Target, a bacterial restriction endonuclease subunit S (possibly a single domain): MHKIERLLQTLAPKGVEFRKIGEICLIKRGRVIAKTILQKNGKYPVYSSQTLNNGILGFIDTYDFDGEFLTWTTDGAYAGSVFYRNGRFSITNVCGLLQVIQDNILHKYLYYILQITAPLYVSSGMGNPKLMSAIMQQIEVPIPPL

Starting antibody Fv, heavy chain (HC) and light chain (LC): VH: EVQLVESGGGLIQPGGSLRLSCAASGFTISSYVMSWVRQAPGKGLEWVSVIHLLGSTNYADSVKGRFTISRDNSKNTLYLQMSSLRAEDTAVYYCARIVDYFFDYWGQGTMVTVSS VL: DIQMTQSPFTLSASVGDRVTITCRASQSVEYDLNWYQQKPGKAPKLLIYAIDDLYSGVPSRFSGSESGTDFTLTISSLQPEDFATYYCQQGRSMPWTFGQGTKVEIK

The site lay mostly on target loops. The HC met Ser49 to Leu52, Asp75 to Tyr78 and parts of the stretch from Pro119 to Pro129, while the LC surrounded the helix residue Lys35 and also reached Asn128. Binder residues carry HC or LC, all others are the target's, and numbering is sequential along each chain. All structures and binding changes were computed predictions, not observations.

The first variant was HC Asp100Glu/Tyr101Trp, in CDR-H3. HC Asp100 had hydrogen-bonded to Thr51 and the Leu52 backbone, and HC Tyr101 to Ser49 and the Asp75 backbone. Set against the starting design, its predicted binding was far inferior. No reliable pose emerged. The larger side chains may have disrupted a close polar fit, but neither could be singled out.

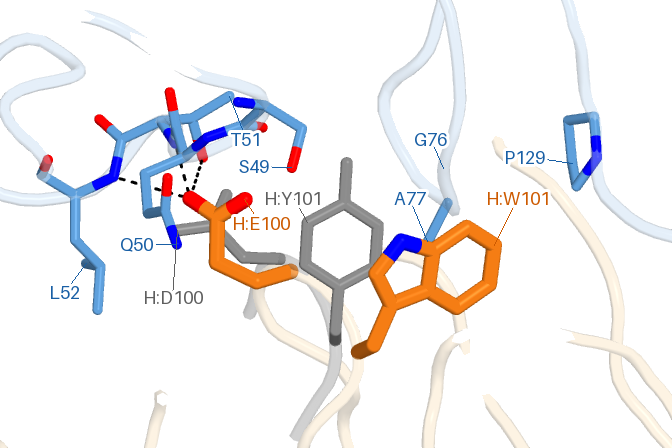
HC Asp100Glu/Tyr101Trp near Ser49, Thr51 and Leu52, with old side chains gray, new ones orange and target residues blue. Dashes in these pictures mark polar contacts in a single prediction; a bond that most other predictions lack is treated as absent in the text.

Next came HC Tyr101Arg/LC Tyr31Asp. HC Tyr101 had rested on Ser49 and Gly76, while LC Tyr31, in CDR-L1, had bonded to the Ile33 backbone and lain against Ile33, Lys35, Leu57 and Thr92. This binder was modelled as a much weaker hit than the start. Its placement was uncertain, though trading aromatic rings for charges plausibly cost packing.

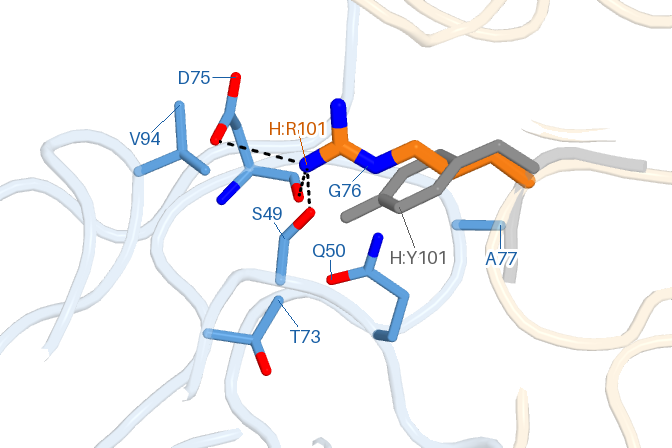
HC Tyr101Arg near Ser49, Asp75 and Gly76.

HC Asn58Lys changed a CDR-H2 residue that had hydrogen-bonded to the Gly125 backbone. Predicted affinity improved, and the variant became the current lead. The lysine kept that bond and also reached the Gly127 backbone, suggesting that a longer, flexible donor suited this loop's exposed carbonyls.

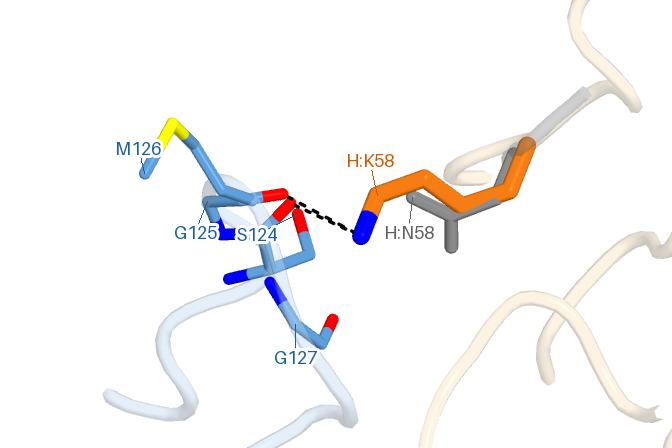
HC Asn58Lys beside Gly125, Met126 and Gly127.

LC Tyr49Phe/Ala50Leu altered a framework tyrosine resting on Leu52 and a CDR-L2 alanine whose backbone bonded to Lys35. Against the current lead, computed binding was far inferior. The leucine kept the backbone bond and met Gln50, but the phenylalanine only grazed Leu52. Either the added bulk or the missing hydroxyl could have disturbed the fit.

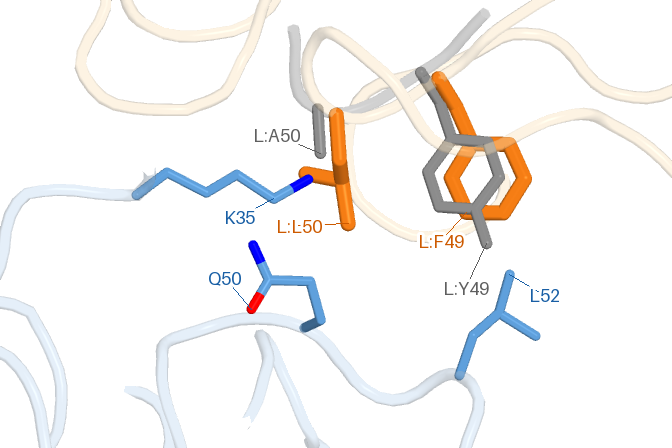
LC Tyr49Phe/Ala50Leu with Lys35, Gln50 and Leu52.

In HC His52Trp/Ile98Val, the CDR-H2 histidine had touched Ala77 and Pro129, and the CDR-H3 isoleucine had bonded to Tyr78 through its backbone. The variant was predicted to be a much stronger hit and became the current lead. The valine preserved the backbone bond, while the tryptophan extended its packing to Asn128. Hydrogen bonds appeared from HC Ser56 to Ser124 and from LC Gly91 and LC Trp96 to Asn128, although HC Lys58 released Gly127. The broader ring probably seated this target loop better, but the mutations were not separated here.

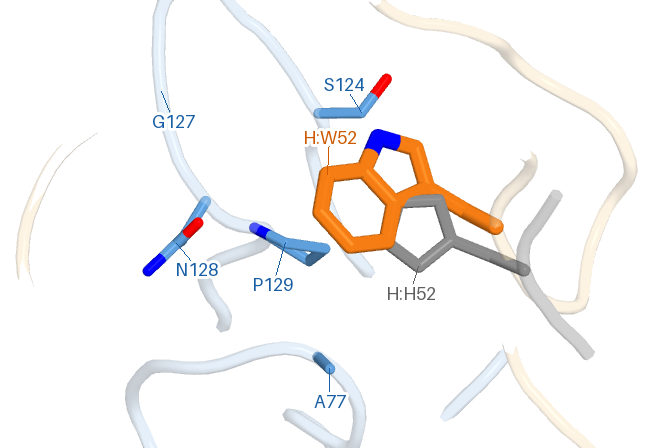
HC His52Trp among Ala77, Ser124, Asn128 and Pro129.

HC Ser31Asn/Asp100Ser replaced a CDR-H1 serine at the edge of Tyr78 and the aspartate that held Gln50, Thr51 and Leu52. Computed affinity fell sharply from the current lead, and no dependable pose was found. Serine may have been too short to replace the aspartate's bonds, though the asparagine could also have contributed.

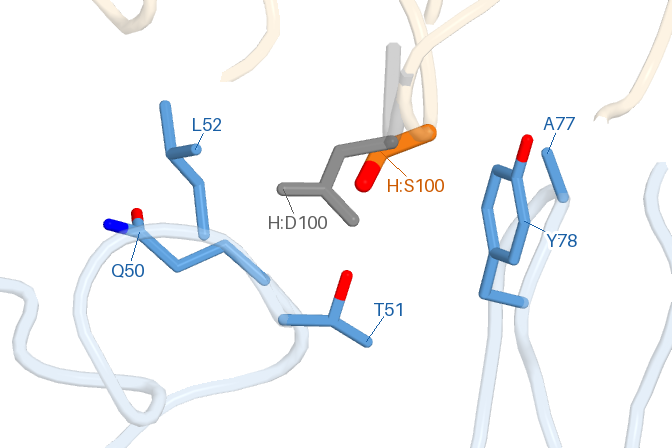
HC Asp100Ser, laid onto the earlier design's pose, near Gln50, Thr51 and Leu52.

LC Asp53Gly changed a CDR-L2 residue salt-bridged to Lys35. Its predicted binding was far inferior to the current lead's. The glycine made no lasting contact, and framework residue LC Glu66 left Thr36. This single mutation pointed to the charge pair as important, although glycine may also have loosened the loop.

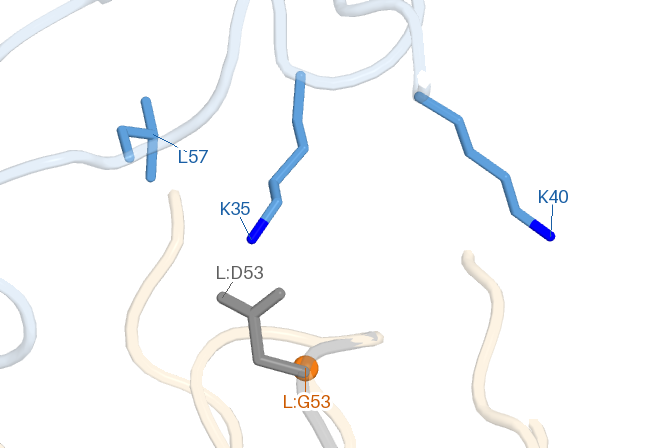
LC Asp53Gly near Lys35, Lys40 and Leu57.

HC Val99Ala/Tyr101Asn replaced a valine that had skimmed Tyr78 and the tyrosine contacting Ser49, Asp75 and Gly76. This binder was modelled as a stronger hit and became the current lead. The alanine only brushed Ala77 and Tyr78, and the asparagine exchanged the ring's contacts for a hydrogen bond to the Ala77 backbone. Smaller residues perhaps let CDR-H3 settle more comfortably, but the gain belonged to the pair.

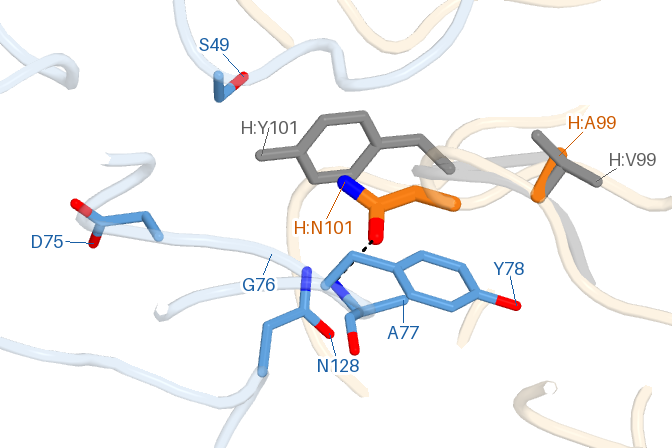
HC Val99Ala/Tyr101Asn near Ser49, Gly76, Ala77 and Tyr78.

HC Trp52Ser/LC Ala50Arg changed the tryptophan, by then touching Ala77, Ser124, Asn128 and Pro129, and the alanine bonded to Lys35. Predicted affinity diminished versus the current lead. The serine had no stable contact, and the arginine reached Gln50 but brought positive charge close to Lys35. Lost packing and repulsion were both plausible causes.

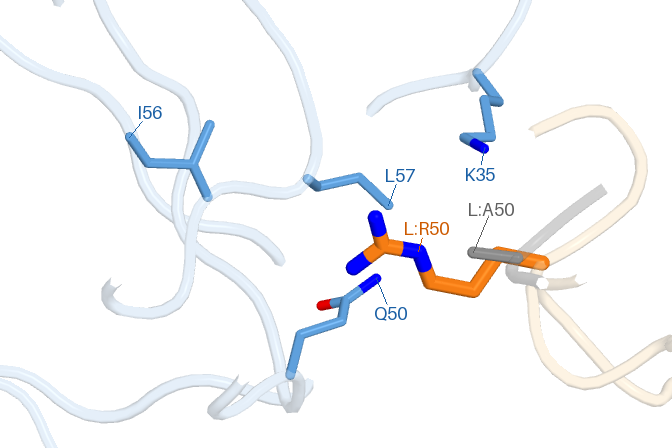
LC Ala50Arg near Lys35 and Gln50.

LC Glu30Asp shortened a CDR-L1 side chain that had scarcely reached Val94. Computed binding was indistinguishable from that of the current lead, which was kept. The aspartate stayed just as marginal, consistent with a peripheral position.

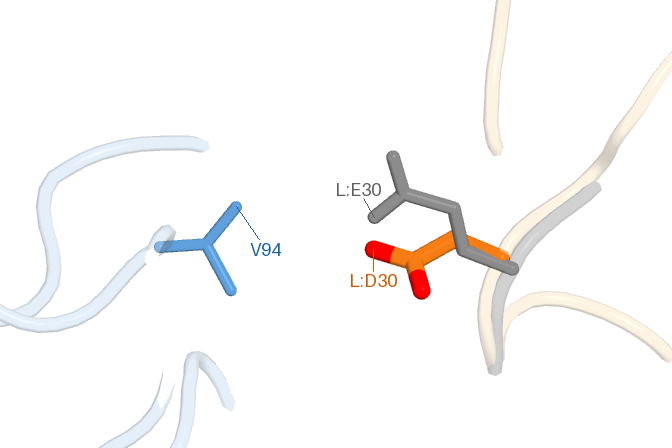
LC Glu30Asp beside Val94.

LC Tyr49Phe/Ser93Asn involved the tyrosine on Leu52 and a CDR-L3 serine lightly touching Asn128. The variant was predicted to be a comparable hit to the current lead and was not carried forward. The phenylalanine still lay against Leu52, and the asparagine added little. The hydroxyl thus seemed dispensable, making LC Ala50Leu the likelier cause of the earlier loss.

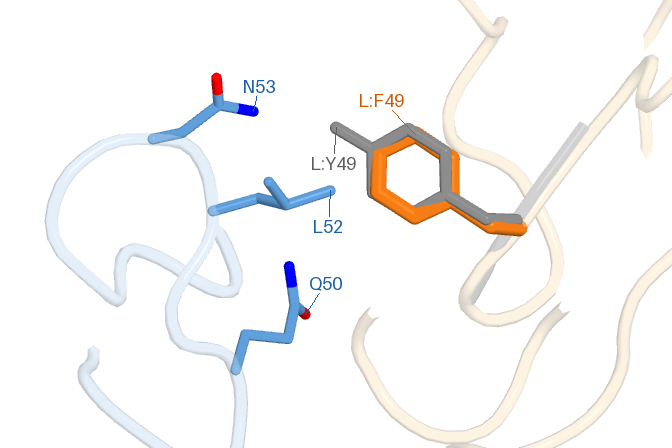
LC Tyr49Phe near Gln50, Leu52 and Asn53.

LC Ala50Tyr/Trp96Thr changed the alanine beside Lys35 and a CDR-L3 tryptophan that had both packed against and hydrogen-bonded to Asn128. Modelled affinity dropped far below the current lead's. The threonine lost hold of Asn128, the tyrosine met Gln50, and LC Tyr49 came off Leu52. The missing indole, crowding near Gln50, or both may have been responsible.

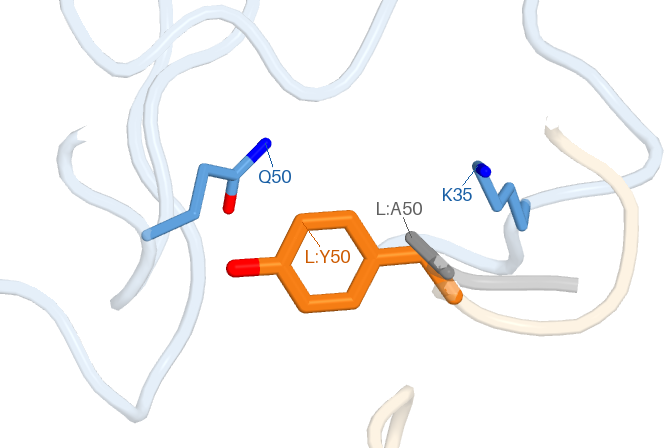
LC Ala50Tyr with Lys35 and Gln50.

In HC Leu54Met/Lys58Gln, the leucine had contacted Leu120, and the lysine Met126 and the Gly125 backbone. Set against the current lead, predicted binding was about the same, so neither mutation was kept. The methionine only skirted Pro119 and Leu120, while the glutamine bonded to the Gly127 backbone. Reach may therefore have mattered more than charge at HC position 58.

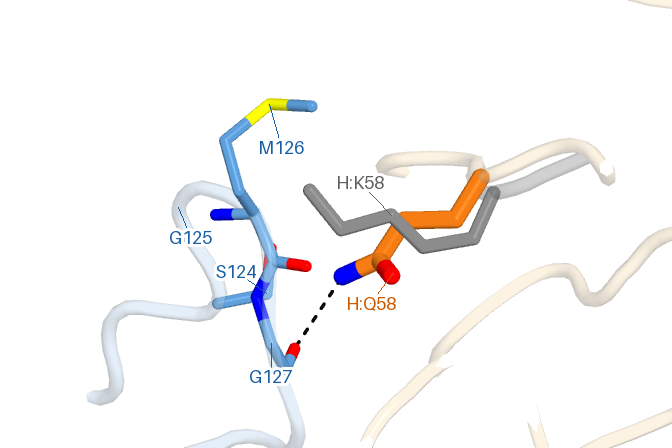
HC Lys58Gln beside Gly125, Met126 and Gly127.

HC Tyr32Ile/Trp52His changed a CDR-H1 tyrosine grazing Tyr78 and restored histidine where tryptophan had spanned Ala77, Ser124, Asn128 and Pro129. This binder was computed to be a weaker hit than the current lead. The isoleucine remained peripheral. The histidine held Ala77 and Pro129 but not Ser124 or Asn128, and HC Ser56 and HC Lys58 lost their bonds to Ser124 and Gly125. This supported a role for the larger ring without isolating it.

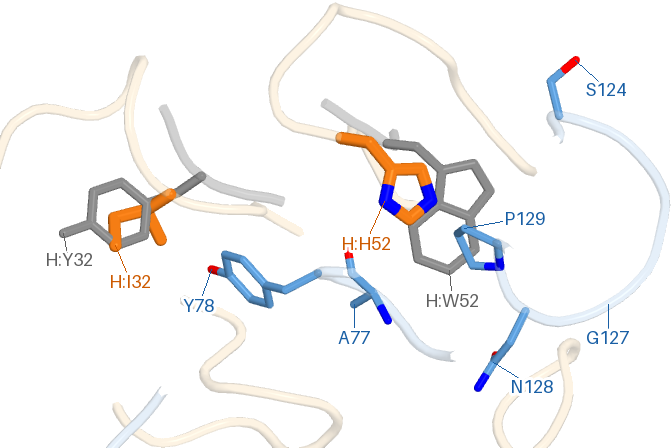
HC Tyr32Ile/Trp52His near Ala77, Tyr78, Asn128 and Pro129.

The best design overall carried HC His52Trp/Asn58Lys/Ile98Val/Val99Ala/Tyr101Asn with an unchanged LC. Its interface was modelled with confidence, and its predicted binding far exceeded the start's.

Final sequence: VH: EVQLVESGGGLIQPGGSLRLSCAASGFTISSYVMSWVRQAPGKGLEWVSVIWLLGSTKYADSVKGRFTISRDNSKNTLYLQMSSLRAEDTAVYYCARVADNFFDYWGQGTMVTVSS VL: DIQMTQSPFTLSASVGDRVTITCRASQSVEYDLNWYQQKPGKAPKLLIYAIDDLYSGVPSRFSGSESGTDFTLTISSLQPEDFATYYCQQGRSMPWTFGQGTKVEIK

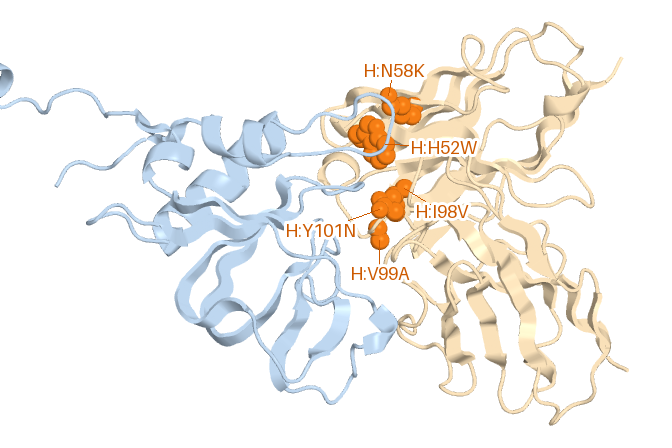
The final complex, with the target pale blue, the binder pale orange and the side chains changed from the start as orange spheres.

On the HC, the predictions favored a large aromatic at position 52, spanning Ala77 and the Ser124 to Pro129 loop, and a long hydrogen-bond donor at 58. They favored a compact CDR-H3, with HC Asp100 holding Thr51 and Leu52 and a small polar residue at HC 101 facing Ala77. On the LC, they favored an acid at 53, joining LC Asp52 around Lys35, and aromatics at 31, 49 and 96.

The changes to avoid were removing that acid, shrinking HC Trp52, replacing HC Asp100, putting tryptophan or arginine at HC 101, and adding bulk or positive charge at LC 50. Of these preferences, only those at HC 58 and LC 53 rested on single mutations, and the rest were inferred from pairs. Conservative changes at HC 54 and LC 30, 49 and 93 left predicted binding about the same.